# Designing a minibinder against a PadR domain protein

The target is the transcription regulator PadR N-terminal domain-containing protein from Gemmatimonadota.

Target sequence: MTDLRLRDFEELVLLSVRLEGDDACGVTIQQVLDLEAGRAVSLGAIYTALDRLARKGLVESWLGEPTPVRGGRRKRHYRITRAGLELLTEVRRTRDRMWHKAGPTGVKQEATR

Starting binder sequence: DYYYYANFLDDEDIELFLEFLSEMRRQGLRPSRESFLRFLRARRGGRSEERIQLLAEFAQQALEEDEEEEQ

Computed backbone of the complex, before any changes:
């Protein structure tokens, strides 16, 4: 039975795949992690995480069209699956719930309602 | 500056690494620098020993970095 628990780094990679849509590959994911999450991570770590996500059924992949460079090799692309999107939504809902209880400044708002 | 990571591996190297990970999983073995070295040397790819060692170092760093990120 596959453990569907989503680790923190796996979540960021999965979010990056979702953000990039059909453009998701190791390089674009690396750029998203750097620019949006401030995480400088090697391509190797990203592809290792993608392999785990694929085993969990959270992403799927395919070989894209050959690059425009003569003799270029096909690049592997990734997309989020329905299961992956559902898991991300669940994680977000849990976090949103806890943020709302904490209030805007980290002071509990329930006392002032 | 970000171009350093973008051009480090070609697409063939990436596919080879993914195949290695799949093979280790199929065998129930933990991937490592040494197992990747054996994997690379067993295959006919026209790679120099220098390139093989570079790829093995990449794999070691990737596996260590991935483990660190998951903590």
């Amino acid at each position: 039975m596959t453990d569907l628990r989503l680790r923190d780094f796996e979540e960021l990679v999965l979010l990056s795949v979702r953000l990039e849509g059909d453009d998701a590959c190791g390089v674009t994911i690396q750029q998203v992690l750097d620019l949006e999450a401030g995480r400088a991570v090697s391509l190797g770590a990203i592809y290792t995480a993608l392999d785990r996500l694929a085993r969990k059924g959270l992403v799927e992949s395919w070989l894209g069209e050959p690059t425009p460079v003569r003799g270029g090799r096909r690049k592997r692309h990734y997309r989020i699956t329905r299961a992956g999107l559902e898991l991300l939504t669940e994680v977000r809902r849990t976090r949103d719930r806890m943020w709302h209880k904490a209030g805007p400044t980290g002071v509990k708002q329930e006392a002032t309602r | 500056d970000y171009y350093y990571y973008a051009n480090f591996l070609d697409d063939e190297d990436i596919e080879l690494f993914l195949e290695f990970l799949s093979e280790m999983r199929r065998q129930g073995l933990r991937p490592s620098r040494e197992s990747f070295l054996r994997f690379l040397r067993a295959r006919r790819g026209g790679r120099s020993e220098e390139r093989i060692q570079l790829l093995a170092e990449f794999a070691q760093q990737a596996l260590e970095e991935d483990e660190e990120e998951e903590q």

All structures here are computed, and each outcome reflects a prediction about the interface, not a measured affinity.

## Helix 2 and the N-terminal loop

The first mutant carries L21A, in helix 2 of the binder, and predicted binding is reduced. In the starting design, L21 rests against the target's D51. With alanine there, the binder cannot be placed reliably on the target, so no new contacts can be described. The shorter side chain probably leaves unfilled space that leucine occupied.

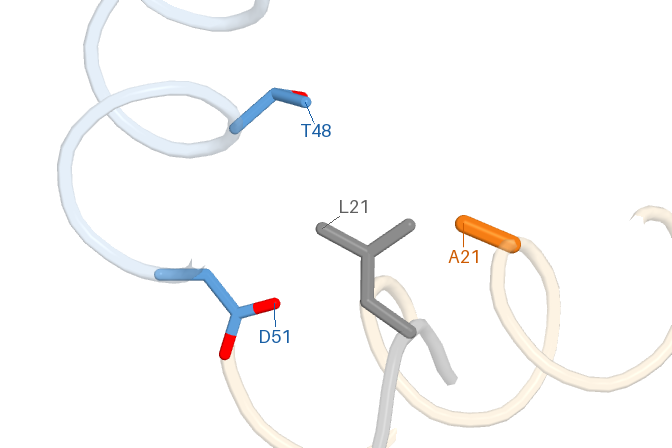
The L21A substitution near target T48 and D51, with the old side chain in gray, the new one in orange and target residues in blue. Only one of the repeated predictions is pictured each time, with dashes for its possible hydrogen bonds; the text counts only contacts that most of the models share.

E15Y, also in helix 2 of the starting design, has a negative predicted effect. The binder's E15 lies against target R76 and forms a salt bridge with it. Tyrosine is bulkier and uncharged, so it cannot preserve that pairing, and the mutant's position on the target becomes uncertain.

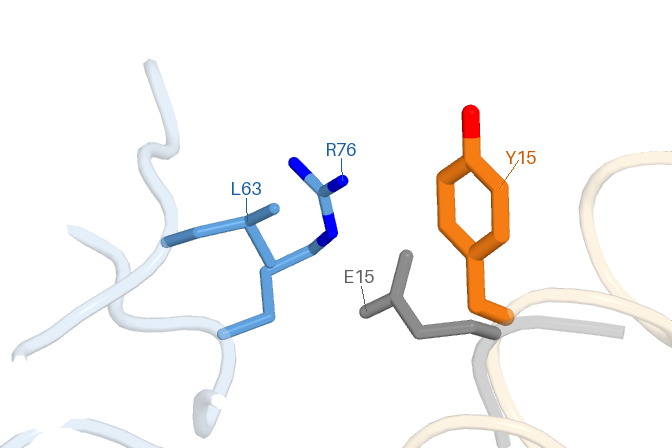
The E15Y substitution beside target L63 and R76.

With Y3D, R30P and E69L together, the modelled interaction gets much stronger. In the binder's N-terminal loop, Y3 had no consistent partner, whereas D3 hydrogen-bonds to target Q30 and the backbone of L43 and lies against S42. A short carboxylate is well suited to accepting such bonds. Binder loop position 30 makes no lasting contact as either residue. In helix 4, L69 touches target F9 as E69 did, but offers the ring a nonpolar surface. Elsewhere, binder Y2, D11 and F58 lose contact with target D34, K75 and L43, respectively.

D3 and L69 are both plausible contributors, but their effects cannot be separated. All three substitutions are carried forward in the best design so far.

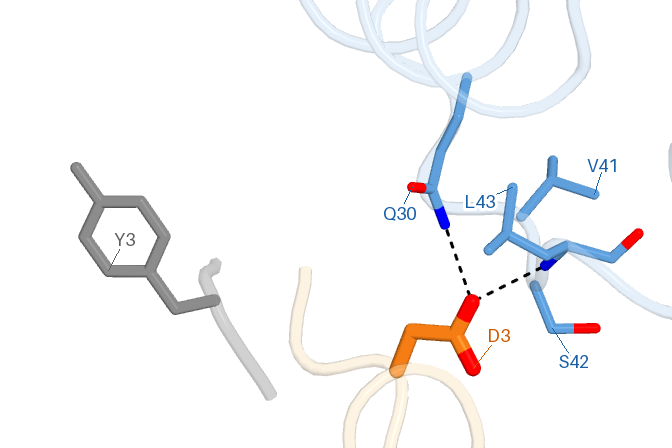
Y3D near target Q30, V41, S42 and L43, with the old binder laid onto the new pose.

E15D greatly reduces predicted binding. In the best design so far, E15 touches target L63 and R76 and makes its salt bridge to the arginine. Aspartate keeps the negative charge but is one methylene shorter, and it only grazes these residues. Charge alone therefore seems insufficient: the side chain must also reach its partner.

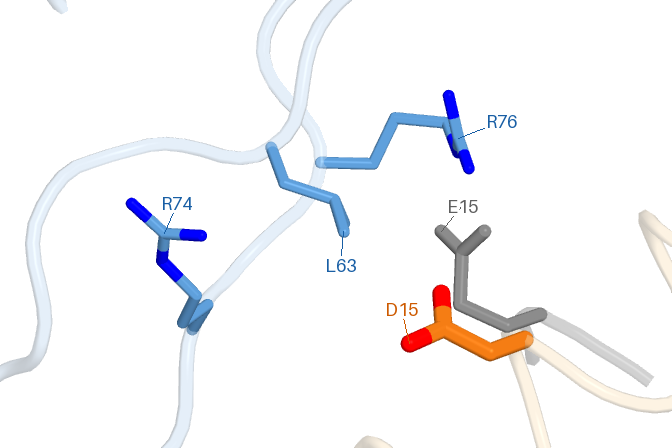
The E15D substitution with target L63, R74 and R76.

For R25H, further along helix 2, the predicted effect is positive. The binder's R25 formed a salt bridge with target D51, but also pressed against the similarly charged R55. Histidine, which is mostly neutral, stays against R55 and hydrogen-bonds to it. Relieving the repulsion and adding this bond apparently outweigh the lost salt bridge. H25 joins the best design so far.

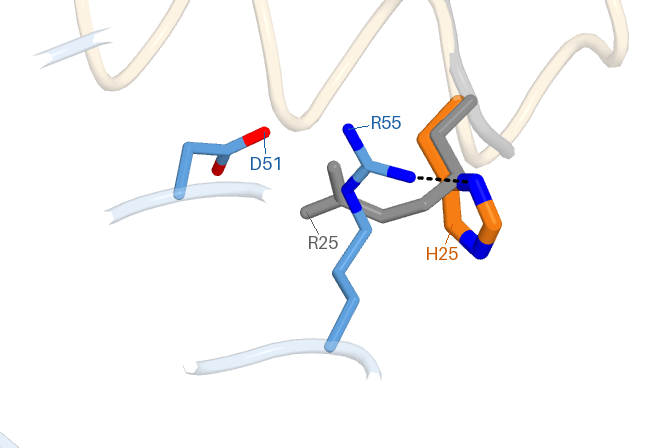
The R25H substitution next to target D51 and R55.

The modelled interaction gets much weaker with E15A. Alanine has neither the length to touch target L63 and R76 nor the charge for a salt bridge, and it makes no persistent contact with the target. Together with the tyrosine and aspartate mutants, this suggests that the site needs both the reach and the charge of glutamate.

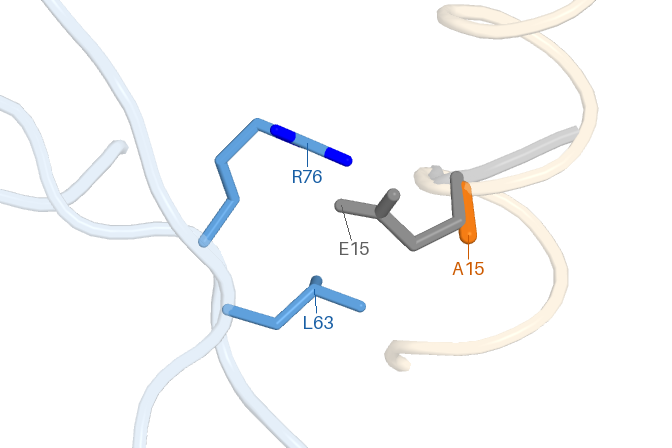
The E15A substitution facing target L63 and R76.

## The end of helix 4 and the charged residues of helix 2

Predicted binding is improved by E70M, at the end of helix 4. The binder's E70 made salt bridges with target R7 and R52, but sat close to the negative charge of target E10. Methionine touches the same residues without carrying a charge. A likely explanation is that it removes the repulsion while its long, flexible side chain still covers their aliphatic portions. M70 is kept in the best design so far.

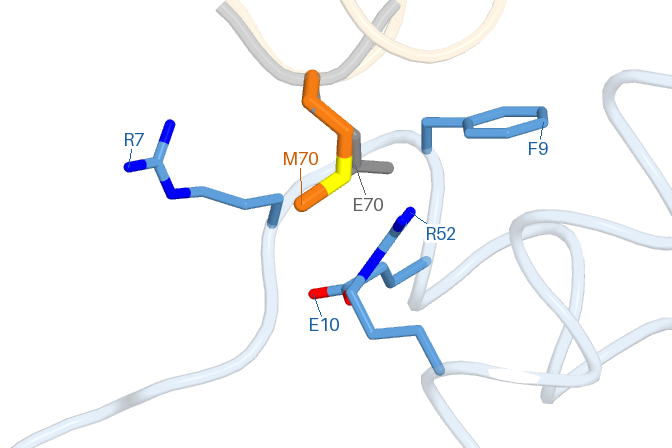
The E70M substitution among target R7, F9, E10 and R52.

Combining L21F, L69M and M70Q has a negative predicted effect. Binder F21 keeps the contact with target D51, adds T48 and makes a backbone hydrogen bond with R55. M69 reaches target V41 as well as F9, while Q70 retains R7 and R52 but loses E10. Elsewhere, binder F17 comes to touch target Y47, and H25 loses its hydrogen bond to R55. The losses may matter more than the gains, but no single substitution can be blamed, and the mutant is set aside.

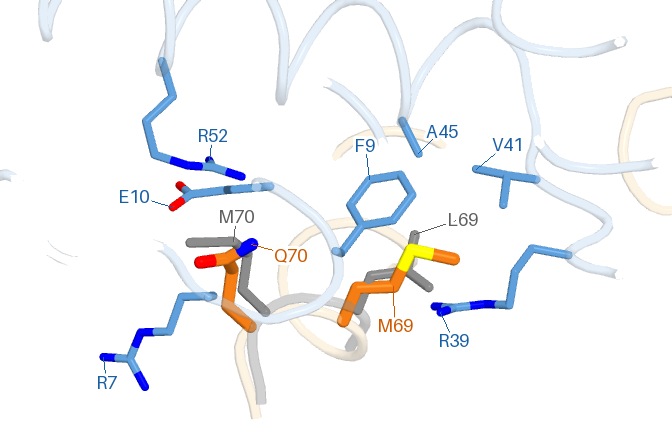
M70Q and L69M near target R7, F9, E10, V41 and R52.

D11E, in helix 2, leaves predicted binding essentially unchanged. The binder's D11 forms a salt bridge with target K75, whereas the longer glutamate touches the lysine without forming one. K75 lies in a loop, where a solvent-exposed ion pair may contribute little. The best design so far keeps D11.

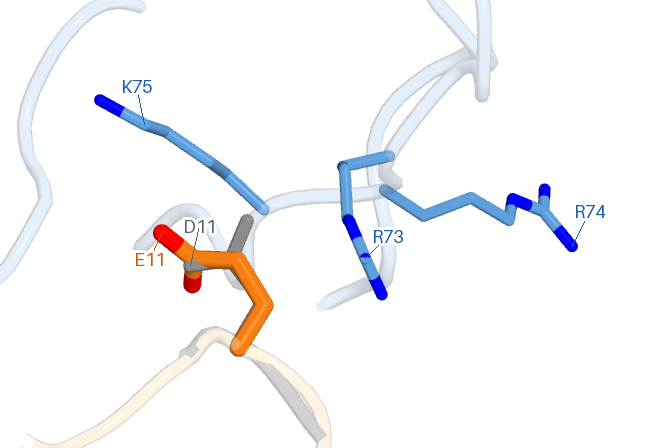
The D11E substitution beside target R73, R74 and K75.

A mutant with D3L, I14V and F17S shows a large drop in predicted binding. Before the change, binder D3 hydrogen-bonds to target Q30 and the L43 backbone, I14 leans on target Y47, and F17 just brushes target G44 and T48. Afterwards, no dependable bound arrangement emerges. Leucine's side chain cannot make the hydrogen bonds, valine offers the ring less surface, and serine removes aromatic bulk that may support the binder's own fold. Any of these could contribute.

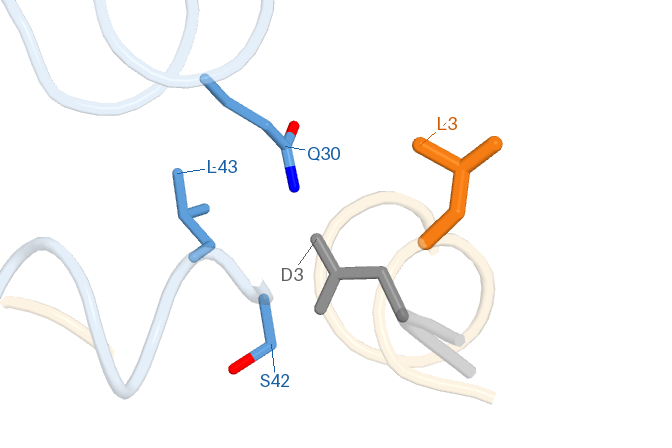
D3L near target Q30, S42 and L43, with the mutant laid onto the earlier design's pose.

When A6E, E15S and M70V are made together, the predicted effect is strongly negative. In helix 1, binder E6 keeps alanine's contact with target L43 and adds a salt bridge to K75. S15, however, loses the salt bridge to target R76 and the contact with L63, and V70 reaches only target R7. Binder L18 gains contact with R76, but D3 leaves S42, and D11 and E12 lose their salt bridges to target K75 and R73. Losing E15 is a likely cause, given the single substitutions there, although this mutant does not isolate it.

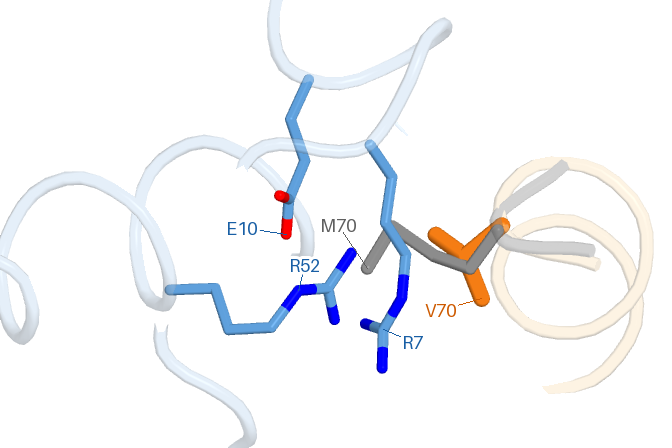
The M70V substitution with target R7, E10 and R52.

## The face of helix 4 and the C-terminus

E65Y makes the modelled interaction much weaker. From helix 4, the binder's E65 hydrogen-bonds to both the side chain and the backbone of target S42, and touches A45. Tyrosine lies against target V41, S42 and A45 and bonds to the backbone of A40, but the hydrogen bonds to S42 are gone. S42 comes just before a target helix, where backbone NH groups and a partial positive charge typically suit a carboxylate. The ring's broader contact does not seem to compensate.

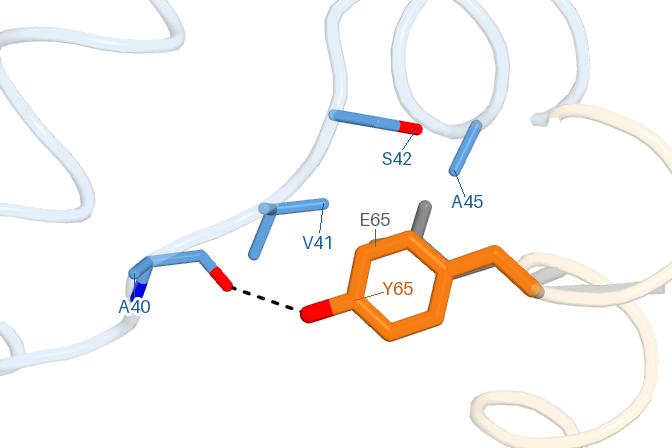
The E65Y substitution near target A40, V41, S42 and A45.

At the binder's C-terminus, Q71W reduces predicted binding. Neither glutamine nor tryptophan stays in contact with the target, so the contacts do not explain the result. Q71 is retained.

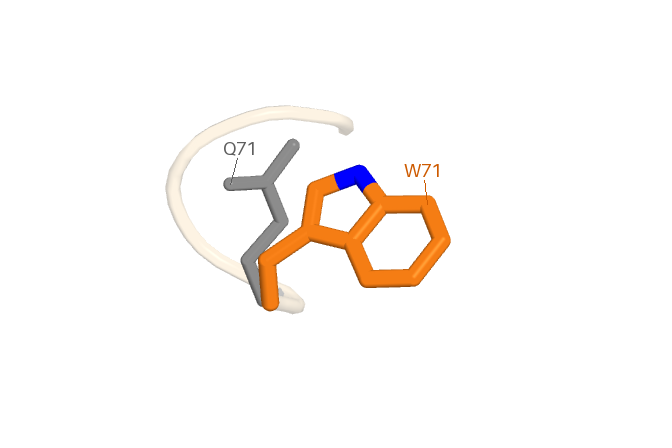
The Q71W substitution, with no target residue close enough to be drawn.

The predicted effect of L63F, in the binder's helix 4, is about neutral. Leucine and phenylalanine both only skim target T48, although binder F17 gains a contact with target Y47 in the mutant. This position seems peripheral enough to accept a larger hydrophobic group without benefiting from it, and the leucine stays.

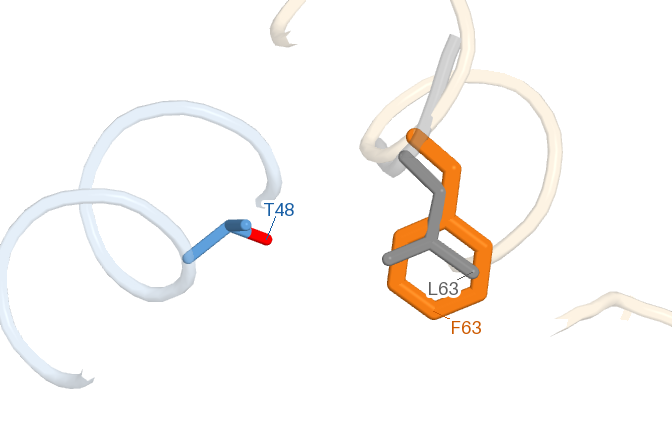
The binder's L63F substitution near target T48.

One residue earlier, A62Q sharply reduces predicted binding. The binder's A62 sits against target G44, whose lack of a side chain lets the two helices approach closely. With glutamine, the prediction no longer settles on a trustworthy complex. The longer, polar side chain probably does not fit a space that suits a methyl group.

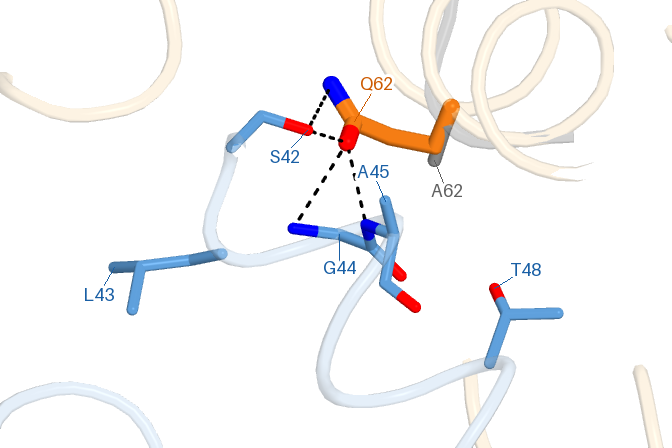
The A62Q substitution opposite target S42, L43, G44, A45 and T48.

With M70A, the modelled interaction gets weaker. Methionine spans target R7, E10 and R52, but alanine touches only R7. Since both side chains are uncharged, the comparison suggests that methionine does more than remove repulsion: its length also matters. The reduced contacts of valine and glutamine in the earlier combined mutants fit this reading.

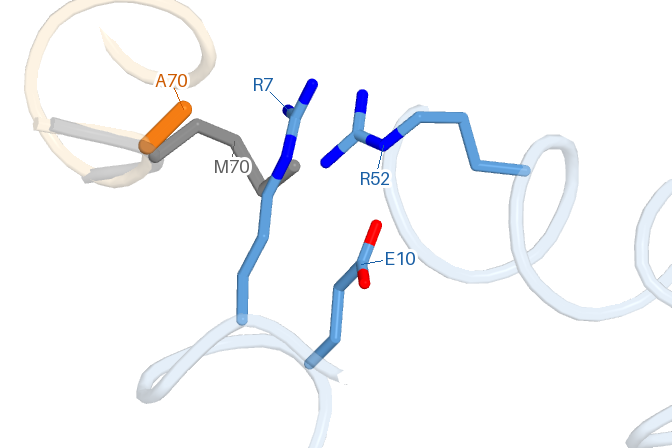
The M70A substitution facing target R7, E10 and R52.

## Around target S42 and Y47

Y2V, in the binder's N-terminal loop, makes no appreciable difference to predicted binding. In the best design so far, Y2 lies across target A40, V41 and S42, while valine touches only S42. Binder D3 also loses its contact with S42, and A6 its contact with target L43. These surface contacts appear dispensable, though removing them brings no advantage, and Y2 remains.

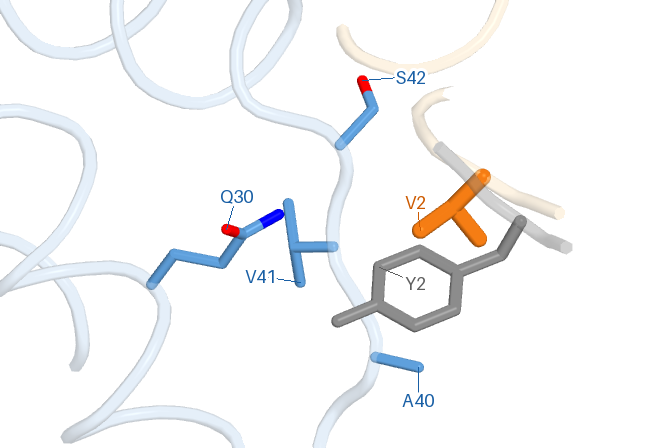
The Y2V substitution near target Q30, A40, V41 and S42.

For L18E, in helix 2, the predicted effect is strongly negative. The binder's L18 rests on target Y47. Glutamate still touches that ring, and adds a salt bridge to target R76 and a hydrogen bond to Y78. Binder F17 also gains contact with Y47, but D11 loses its salt bridge to K75 and H25 its hydrogen bond to R55. The new polar bonds may not repay the cost of stripping water from a carboxylate at a site suited to leucine, and the losses along the helix suggest that its fit has shifted.

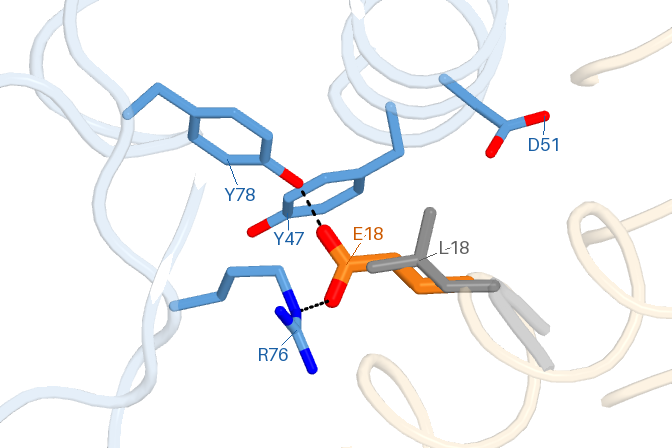
The L18E substitution among target Y47, D51, R76 and Y78.

## The resulting complex

The best design overall is the one reached with E70M. It carries Y3D, R25H, R30P, E69L and E70M, has a confidently modelled interface, and shows greatly improved predicted binding over the start.

Final binder sequence: DYDYYANFLDDEDIELFLEFLSEMHRQGLPPSRESFLRFLRARRGGRSEERIQLLAEFAQQALEEDEELMQ

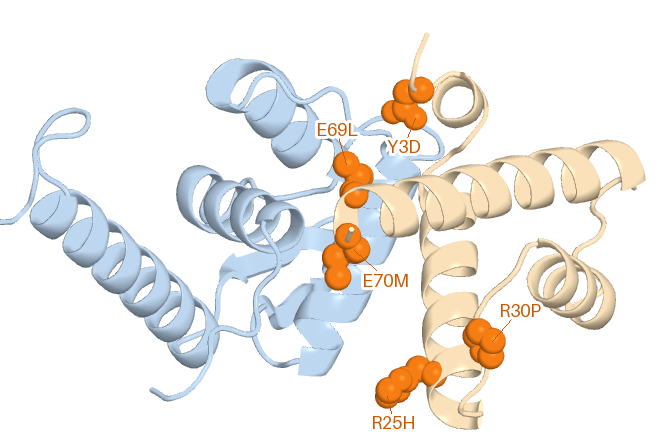
The whole final complex, with the target in pale blue, the binder in pale orange and the side chains that differ from the start as orange spheres.

## What this target asks of a binder

The predictions favor carboxylates at specific sites. Binder position 15 needs a glutamate that reaches target R76, as even aspartate falls short. Glutamate at 65 supplies hydrogen bonds to target S42. Aspartate at 3, bonded to target Q30 and the L43 backbone, is also part of the favored design, although it was never tested alone.

Between these polar anchors, the predictions favor close nonpolar contact: alanine at binder position 62 against target G44, leucine at 18 against Y47, and leucine at 21 beside D51. Binder I14 on Y47 and L69 on F9 fit this pattern, with less direct evidence. Where the target presents mixed charges, largely neutral side chains do better, namely histidine at 25 beside R55 and a long methionine at 70 across R7, E10 and R52. Binder positions 2, 11 and 63 tolerate the substitutions tried.

The predictions argue against enlarging residue 62, shrinking 21 or 70 to alanine, placing a negative charge at 18, replacing glutamate at 15 or 65, and putting tryptophan at 71. A salt bridge is not valuable by default on this target: it appears to help when the side chain has the right reach and the surroundings suit its charge.